# Exploring a minibinder for a DUF3284 protein

The target is a DUF3284 domain-containing protein from Lactobacillus acetotolerans.

Target sequence: MITIKKQYDFSAEDFFNYLDKQLVADIKKARGTNLPVKLTNGTRYKQNDINVEITDYKRNRIYTAHFKSKQIDITISYKIQSNKDGVLLTFSENVNSYNPSNHNKISNWLYNLRLKRDANQELKKMADNVYASLNA

Starting minibinder: DESLQFSFVLRAIKFMQFLKKLSNPAKSGGKEDLIELVKELLEDFKEDDDEDDEEDKEYIKELEEQLEELEEKQ

Folding the sequences together gives this model.
């Protein structure tokens, strides 16, 4: 499990306005319908043959999702804490199928390094997209 | 215009492929397989590298140092 904390100068509402729009669009596309989408705990949809469940959703505070297929069993979480400079975002990612006891020290180091680098790049893209949504 | 969830799904697929390769060297115990995996990872990081990103430079440096250590013990 990795945890990354980053300070951003956008607001909690800025992040969740971006996130809600993306989630609603993805879920409507996955369901093949324009019916209203409710974002809540237990909301499920399928994306690229991966079963997605939103396991914790509190607007402006938390988004947690579980991604599961035969090959994937990963939980991600975004926690938002507003402060005077914007938001402190805490991202966590857990590969539920990974057991460190089954791997040597170097393999565990490579696993954590790859996981952390991939997550940092994803957060950079996320932040760029939030800022782009504010300027549109 | 890639959604956060779609971007994550693509990354997760690639990561699980990497994890399979990581499990195979650990299971075989082969040092040469591990060196090859580190080289592959280093190439992937350099292809996706943002030249202005200091964190990416640190990850690449850590991989290069590990590769040197692995190759010295041959």
């Amino acid at each position: 499990m990795i945890t990354i904390k980053k300070q951003y100068d956008f607001s909690a509402e800025d992040f969740f306005n971006y996130l809600d729009k993306q989630l609603v669009a993805d879920i409507k596309k996955a369901r093949g319908t324009n019916l209203p989408v409710k974002l809540t705990n237990g909301t499920r949809y399928k994306q690229n043959d991966i079963n997605v469940e939103i396991t914790d959703y509190k607007r402006n505070r938390i988004y947690t999702a579980h991604f599961k297929s035969k090959q994937i069993d990963i939980t991600i979480s975004y926690k938002i804490q507003s402060n005077k400079d914007g938001v402190l975002l805490t991202f966590s990612e857990n590969v539920n199928s990974y057991n460190p006891s089954n791997h040597n020290k170097i393999s565990n180091w490579l696993y954590n390094l790859r996981l952390k680098r991939d997550a940092n790049q994803e957060l950079k893209k996320m932040a760029d997209n939030v800022y782009a949504s504010l300027n549109a | 215009d890639e959604s956060l969830q779609f971007s994550f799904v693509l990354r997760a697929i690639k990561f699980m492929q990497f994890l399979k390769k990581l499990s195979n060297p650990a299971k075989s115990g082969g040092k040469e397989d591990l060196i090859e995996l580190v080289k592959e990872l280093l190439e992937d990081f350099k292809e996706d590298d943002d030249e202005d990103d200091e964190e990416d430079k640190e990850y690449i440096k850590e991989l290069e140092e590990q590769l040197e250590e692995l190759e010295e013990k041959q």

All structures and binding outcomes here are predictions, with no experiments behind them.

## Round 1: Val9 to Met, Tyr59 to Phe, Gln66 to Phe

Q: How do these substitutions in the binder's first and third helices fare?

A: The design is a better predicted binder and becomes the parent. Met9 keeps valine's contacts with target Ile50 and Phe67, trading Asn48 for Gln47. Phe59 loses a hydrogen bond to target Asn120 but adds packing against Leu113. Phe66 rests on target Trp109, as glutamine did, and also reaches Ile106. Broader nonpolar contact plausibly helps, though no single substitution can take the credit.

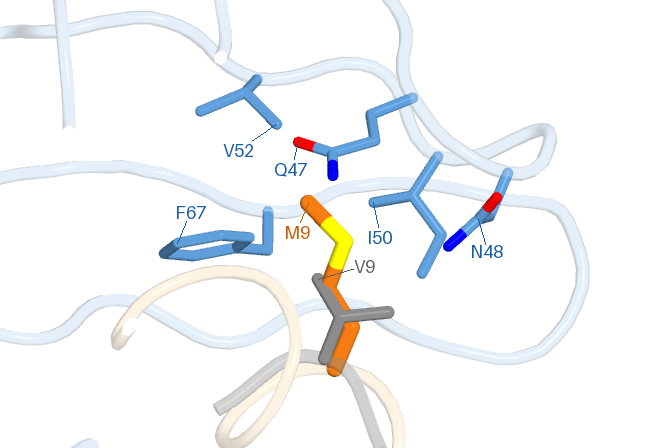
Val9 to Met, with the old side chain gray, the new one orange, and target residues including Gln47, Ile50 and Phe67 blue. In every panel, a dashed line is a polar contact in that particular model; the text goes by what most predictions agree on, which may be fewer bonds.

## Round 2: Leu4 to Met, Gln5 to Asn, Phe45 to Asn

Q: What happens with two substitutions early in helix 1 and one in helix 2?

A: They are expected to reduce affinity, so the parent stays. Met4 extends leucine's packing to target Tyr18 and Leu19, while Asn5 exchanges a hydrogen bond with target Asp26 for bonds to Tyr45 and Tyr63. Asn45 hydrogen-bonds to target Arg117 but loses the ring's packing across Leu113, Arg114 and Arg117, which may outweigh the gains.

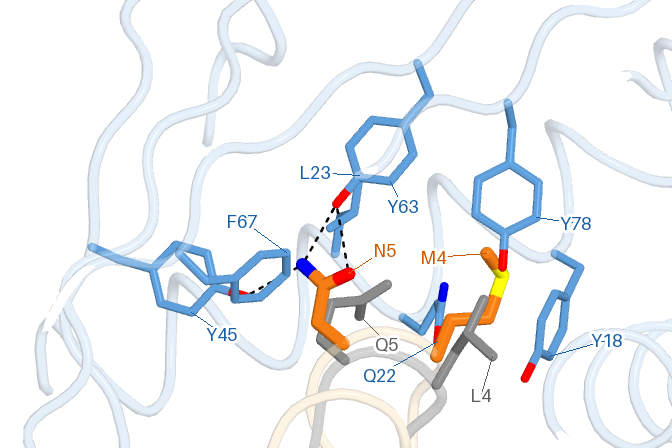
Leu4 to Met and Gln5 to Asn, near target Tyr18, Tyr45, Tyr63 and Tyr78.

## Round 3: Lys46 to Ala, Glu62 to Tyr

Q: What comes of removing a charge from each of helices 2 and 3?

A: The design is far less likely to bind, by the model, and is dropped. In the parent, Lys46 has no lasting target contact and Glu62 lies against target Leu113. The variant cannot be placed reliably, leaving no new contacts to explain the decline.

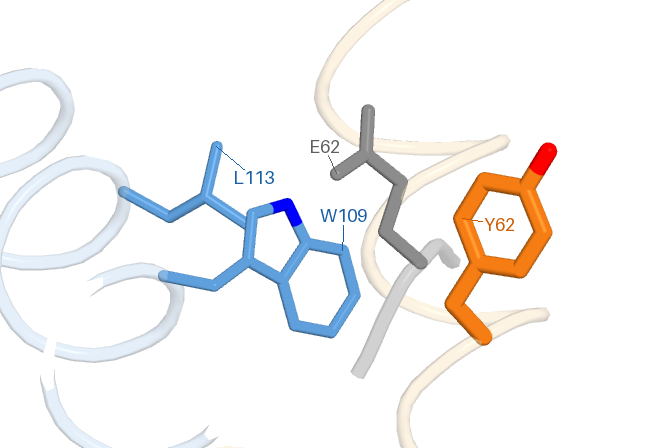
Glu62 to Tyr, with target Trp109 and Leu113.

## Round 4: Phe45 to Gly, Glu62 to Gln

Q: How does glycine in helix 2 do alongside an amide in helix 3?

A: The pair makes a poorer predicted binder and is not kept. Gln62 touches target Leu113 as glutamate did. Gly45 preserves the backbone hydrogen bond to target Arg117 but has no side chain to pack with. Glycine also tends to destabilize helices, another possible cost.

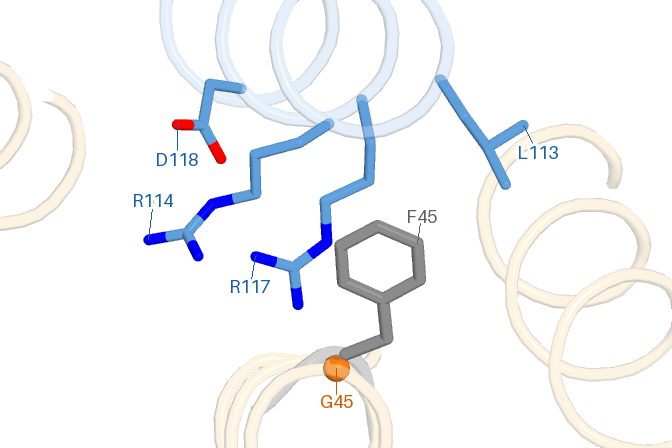
Phe45 to Gly, beside target Leu113, Arg114 and Arg117.

## Round 5: Phe15 to Tyr, Phe18 to His, Phe59 to Glu

Q: What if these phenylalanines in helices 1 and 3 become more polar?

A: This is expected to be a much weaker binder, and the parent stands. Phe15 sits among target Val95, Tyr111, Arg114 and Leu115, whereas Tyr15 retains only Arg114. His18 loses the packing against target Leu110 and Arg114. Glu59 forms a salt bridge with target Lys116, apparently too little to offset the lost nonpolar contact.

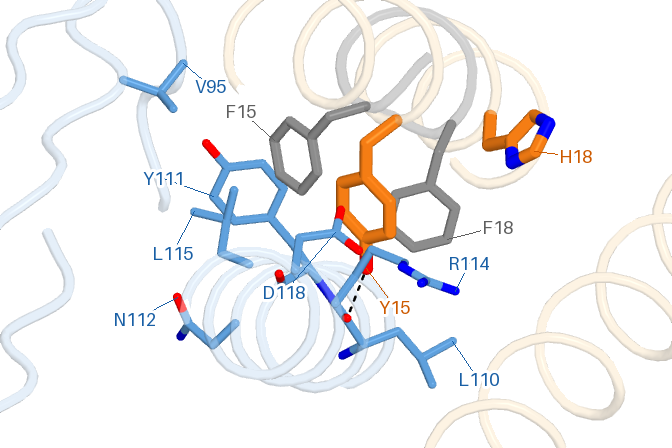
Phe15 to Tyr and Phe18 to His, with target Val95, Leu110, Tyr111, Arg114 and Leu115.

## Round 6: Phe6 to Thr, Glu55 to Ala

Q: What do smaller side chains do at these sites in helices 1 and 3?

A: Predicted binding is about the same, so the parent is retained. Thr6 replaces ring packing on target Asn48 with hydrogen bonds to Gln47 and Asn48, a reasonable match for these amides. Ala55 gives up a salt bridge to target Lys6. Either both changes matter little or their effects cancel.

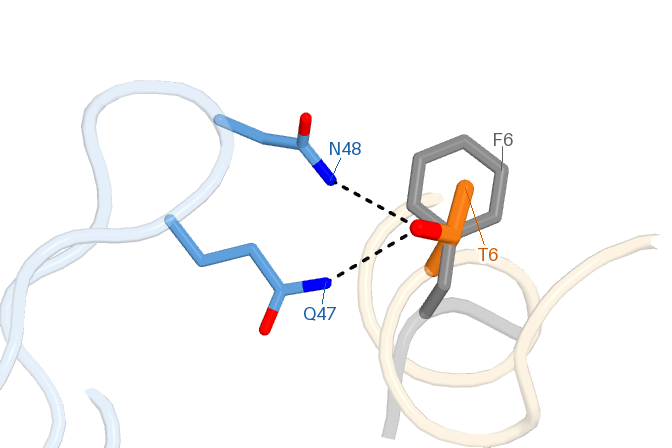
Phe6 to Thr, next to target Gln47 and Asn48.

## Round 7: Phe15 to His, Phe18 to Tyr, Glu62 to Trp

Q: How does this set of rings in helices 1 and 3 perform?

A: It yields a far poorer predicted binder and is discarded. With no dependable bound arrangement, the new contacts are unknown. Polar groups at binder positions 15 and 18 may suit the target's leucines badly, or Trp62 may be too bulky beside target Leu113.

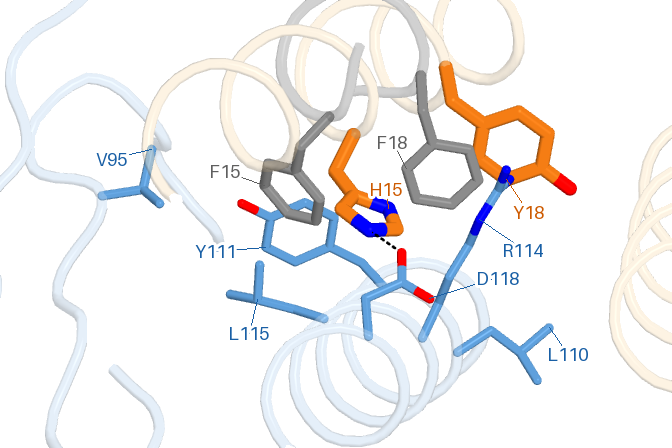
Phe15 to His and Phe18 to Tyr, with target Val95, Leu110, Tyr111 and Leu115.

## Round 8: Leu4 to Gln, Phe15 to Tyr, Asp53 to Pro

Q: What follows from two helix 1 substitutions and a proline in the loop before helix 3?

A: They are expected to reduce affinity sharply and are left behind. Gln4 loses leucine's contact with target Tyr78, hydrogen-bonding to Glu122 and Asn129 instead. Tyr15 keeps phenylalanine's neighbors and adds a hydrogen bond to the backbone of target Tyr111. Pro53 loses only a faint contact with target Lys124. The contacts hardly explain so large a drop, though burying polar groups may be costly.

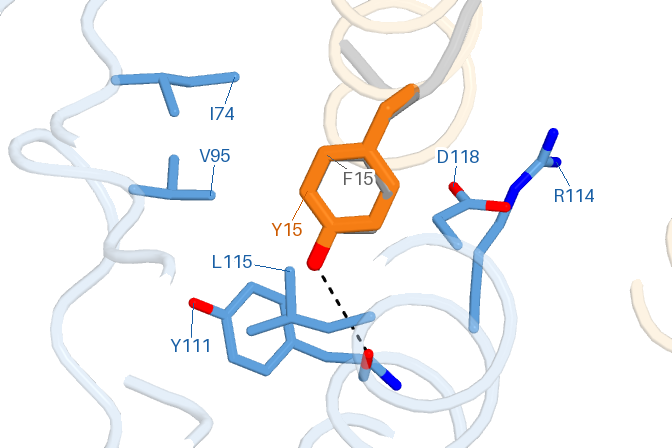
Phe15 to Tyr, among target Val95, Tyr111, Arg114 and Leu115.

## Round 9: Phe15 to Tyr, Phe18 to Val

Q: What if one helix 1 ring gains a hydroxyl and its neighbor becomes valine?

A: By the model, binding is much less likely, and the parent remains. No trustworthy complex emerges. Valine may be too short to cover target Leu110 and Arg114 as Phe18 does. Every design with Tyr15 so far has fared badly, which casts suspicion on the hydroxyl without isolating it.

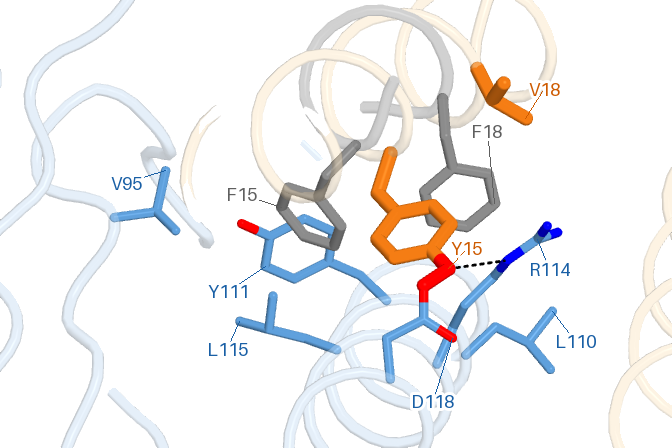
Phe15 to Tyr and Phe18 to Val, near target Leu110, Tyr111, Arg114 and Leu115.

## Round 10: Arg11 to Glu, Phe45 to Ala, Asp53 to Asn

Q: How does a charge reversal in helix 1 combine with substitutions in helix 2 and the following loop?

A: The result is expected to be a weaker binder and is set aside. Arg11 forms salt bridges with target Glu93 and Glu122; Glu11 loses them and is probably repelled by this acidic patch. Ala45 only grazes target Arg117, again sacrificing the ring's packing. Asn53, like aspartate, makes only marginal contact.

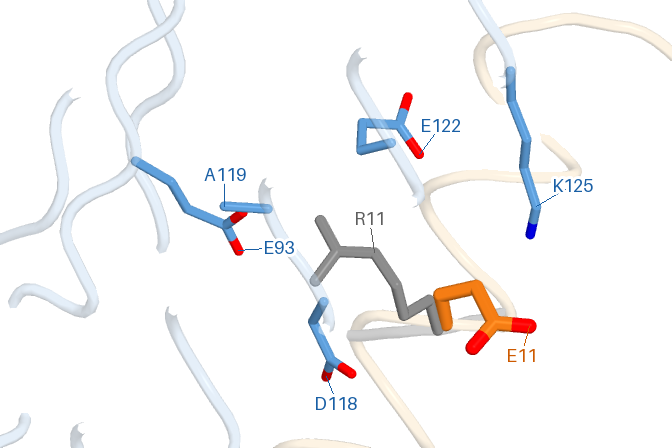
Arg11 to Glu, with target Glu93, Asp118, Glu122 and Lys125.

## Round 11: Leu34 to Glu, Glu51 to Met

Q: What happens when helix 2 gains a charge and the following loop loses one?

A: The design is a poorer predicted binder, leaving the parent in place. Glu34 still meets target Ile106, but a carboxylate is probably a less suitable partner for it than leucine. Met51 loses glutamate's glancing contact with target Lys124.

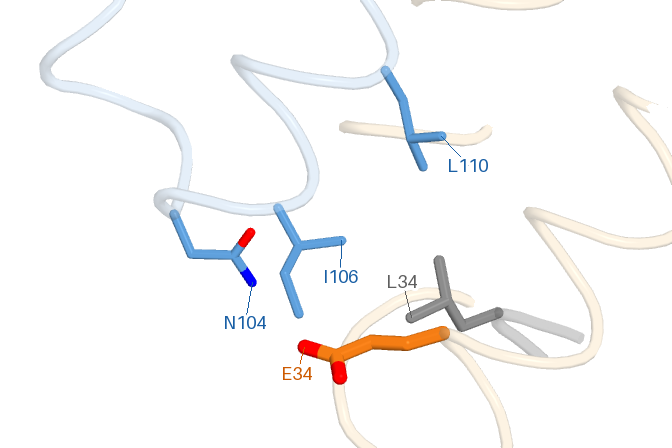
Leu34 to Glu, near target Asn104, Ile106 and Leu110.

## Round 12: Lys14 to Leu, Phe59 to Tyr

Q: What does leucine in helix 1 do when position 59 returns to tyrosine?

A: The combination is expected to reduce affinity greatly and is not adopted. Leu14 removes a positive charge near target Arg114 but makes no stable contact. Tyr59 packs against target Leu113 and Lys116, losing Arg117 without recovering its original hydrogen bond to Asn120. These modest shifts leave the size of the decline unexplained.

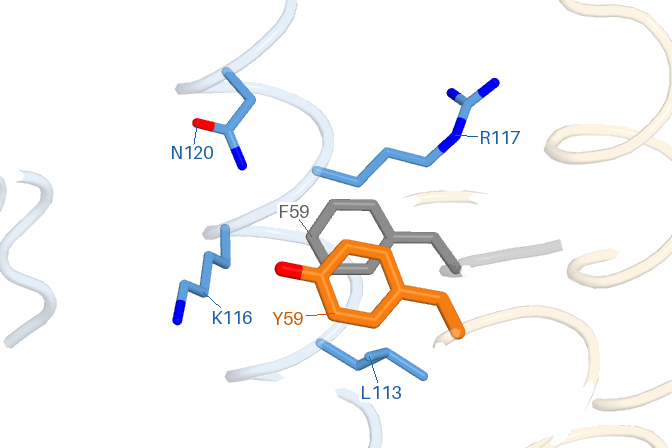
Phe59 to Tyr, with target Leu113, Lys116, Arg117 and Asn120.

## Round 13: Arg11 to Gln, Ala26 to Glu

Q: How do an amide and an acid fare in helix 1?

A: Together they are expected to enhance affinity, and this design becomes the parent. Gln11 gives up arginine's salt bridges but still packs against target Asp118 and Glu122, hydrogen-bonding to the former's backbone and to the latter. A neutral amide can do this without the repulsion glutamate would face. Glu26 packs against and hydrogen-bonds to target His103 and Ser107, which alanine did not engage. Either substitution, or both, could account for the gain.

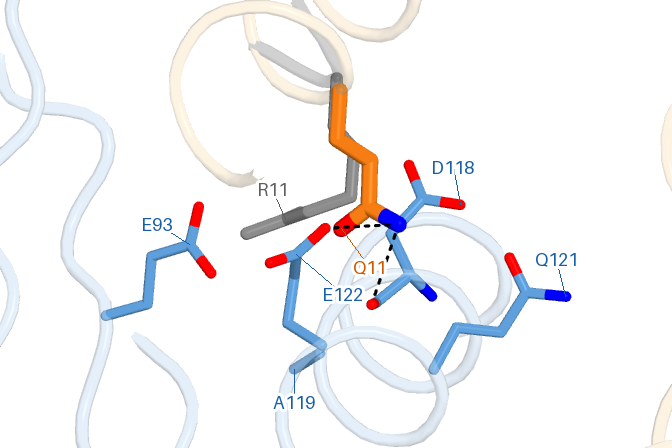
Arg11 to Gln, beside target Glu93, Asp118 and Glu122.

## Round 14: Ser23 to Asn, Asp48 to Tyr

Q: What do larger side chains do at these sites in helices 1 and 2?

A: The model makes this design less likely to bind, so the parent holds. Tyr48 lies against target Gln121, losing aspartate's hydrogen bond to it and the salt bridge to Arg117. Asn23 gains a hydrogen bond to target His103, which serine did not engage, but binder Glu26 loses its hold there, suggesting an exchange with little net benefit.

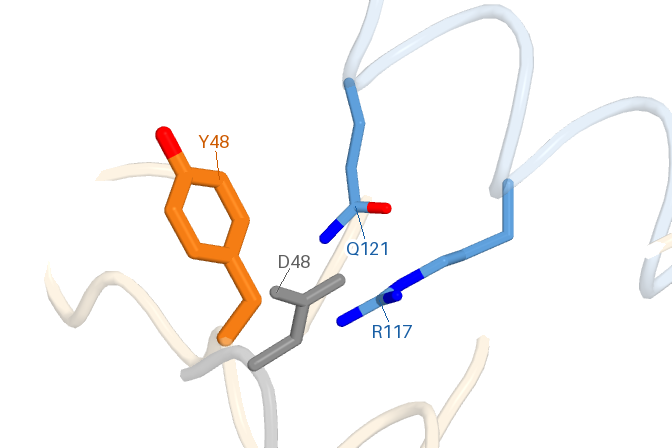
Asp48 to Tyr, with target Arg117 and Gln121.

## Round 15: Phe6 to Leu, Phe8 to Thr, Leu34 to Met

Q: What if helix 1 loses two rings and helix 2 takes a methionine?

A: A weaker binder is expected, and the substitutions are dropped. Phe8 packs against target Phe67, Ile74, Ile76 and Glu93. Thr8 keeps only Phe67 of these and hydrogen-bonds to target Glu122, probably leaving a nonpolar pocket underfilled. Leu6 makes looser contact with target Asn48 than the ring did, while Met34 adds target Leu110 to its contact with Ile106.

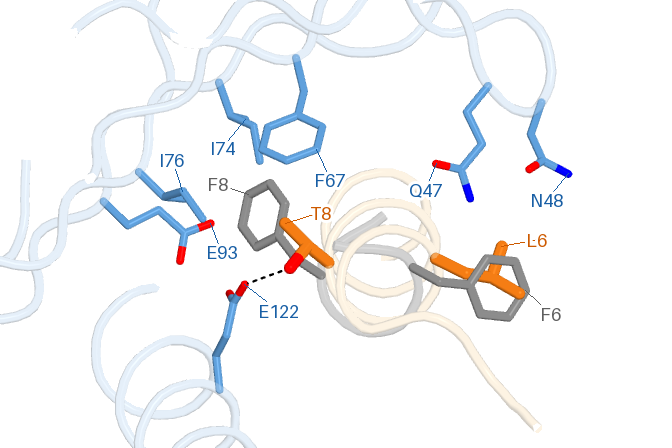
Phe8 to Thr and Phe6 to Leu, with target Asn48, Phe67, Ile74 and Ile76.

## Round 16: Leu37 to Phe, Glu62 to Met

Q: How do these nonpolar substitutions in helices 2 and 3 turn out?

A: They give a much poorer predicted binder and are not carried forward. In the parent, Leu37 brushes target Leu110 and Glu62 rests on target Trp109. The variant has no reliable placement, so contacts offer no explanation, though this also happened with Tyr and Trp at position 62.

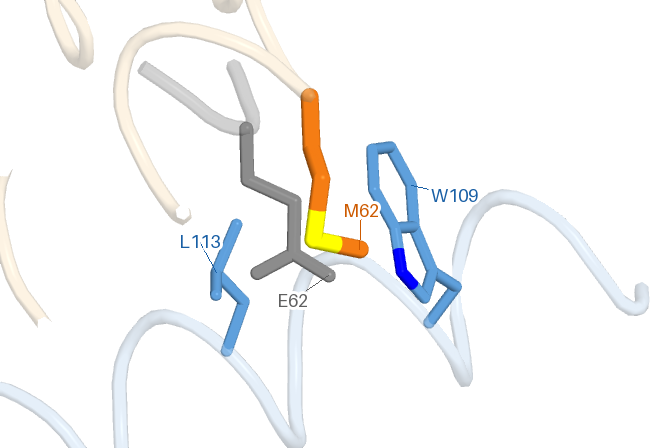
Glu62 to Met, near target Trp109 and Leu113.

## Round 17: Asp1 to Glu, Glu26 to Asp

Q: What comes of swapping acids at the binder's N-terminus and in helix 1?

A: The swaps are expected to reduce affinity, and the parent is kept. Neither acid at position 1 engages the target steadily. The binder's new Asp26 loses glutamate's contacts with target His103 and Ser107. Aspartate has the same charge but is one carbon shorter, so reach probably matters.

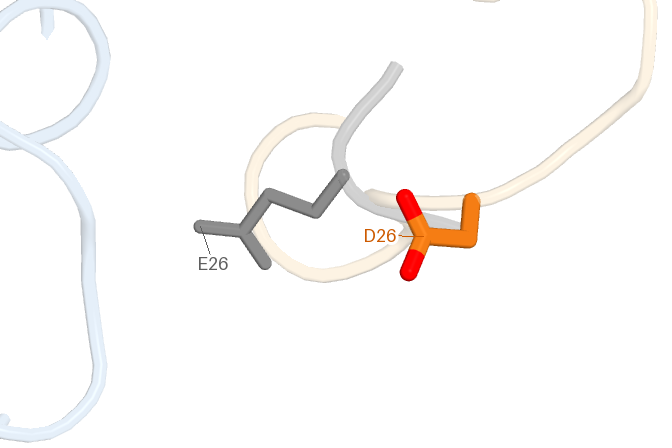
Glu26 to Asp, with the old binder laid onto the new pose and no target residue close enough to draw.

## Round 18: Phe8 to Thr, Ser23 to Asn

Q: How do these two helix 1 substitutions behave together?

A: The design is less likely to bind, by the model, and the parent stays. Thr8 again gains a hydrogen bond to target Glu122 while losing contact with Ile74 and Ile76. Asn23 only skims target His103. The shared decline with round 15 suggests that position 8 needs nonpolar bulk.

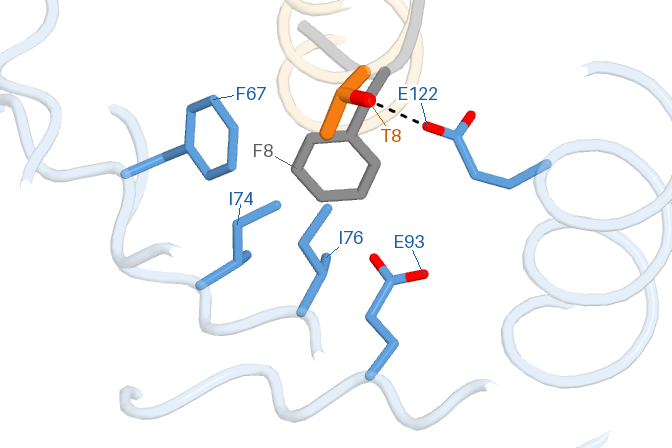
Phe8 to Thr, among target Phe67, Ile74, Ile76 and Glu122.

## What the predictions favor

The best design comes from round 13. It carries Val9 to Met, Arg11 to Gln, Ala26 to Glu, Tyr59 to Phe and Gln66 to Phe, and is a better predicted binder than the start, with a confidently modelled interface.

Final sequence: DESLQFSFMLQAIKFMQFLKKLSNPEKSGGKEDLIELVKELLEDFKEDDDEDDEEDKEFIKELEEFLEELEEKQ

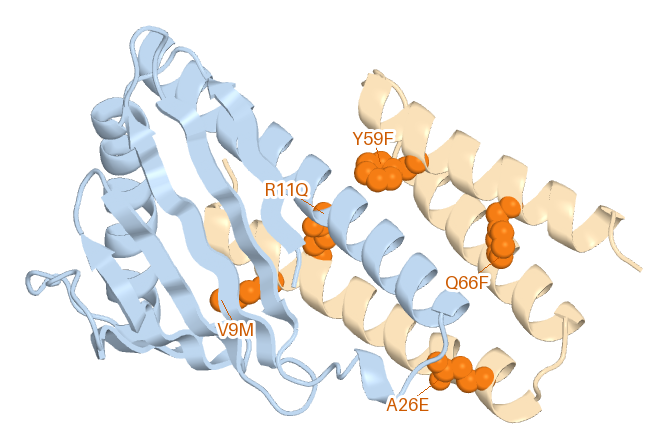
The whole final complex, with the target pale blue, the binder pale orange and side chains that differ from the start as orange spheres.

Because substitutions came in groups, the preferences at each position are inferences. The predictions favor a large nonpolar face on helix 1: Phe8 against target Phe67, Ile74 and Ile76, Phe15 among Val95, Tyr111 and Leu115, and Phe18 over Leu110 and Arg114. Binder Leu4 and Met9 extend that face. On the other helices, they favor Leu34, Phe45, Phe59 and Phe66 along the target helix running from Ile106 to Arg117.

Polar positions appear to need the right charge and reach. The favored residues are neutral Gln11 by target Asp118 and Glu122, Glu26 reaching target His103 and Ser107, and Asp48 paired with target Arg117. Binder positions 6 and 55 look more tolerant.

The predictions argue against shrinking Phe8 or Phe45, making Phe15 or Phe18 more polar, placing an acid at position 11 or 34, shortening Glu26, or replacing Glu62 with a large nonpolar or aromatic residue. On this target, new hydrogen bonds seldom appear to repay lost nonpolar packing.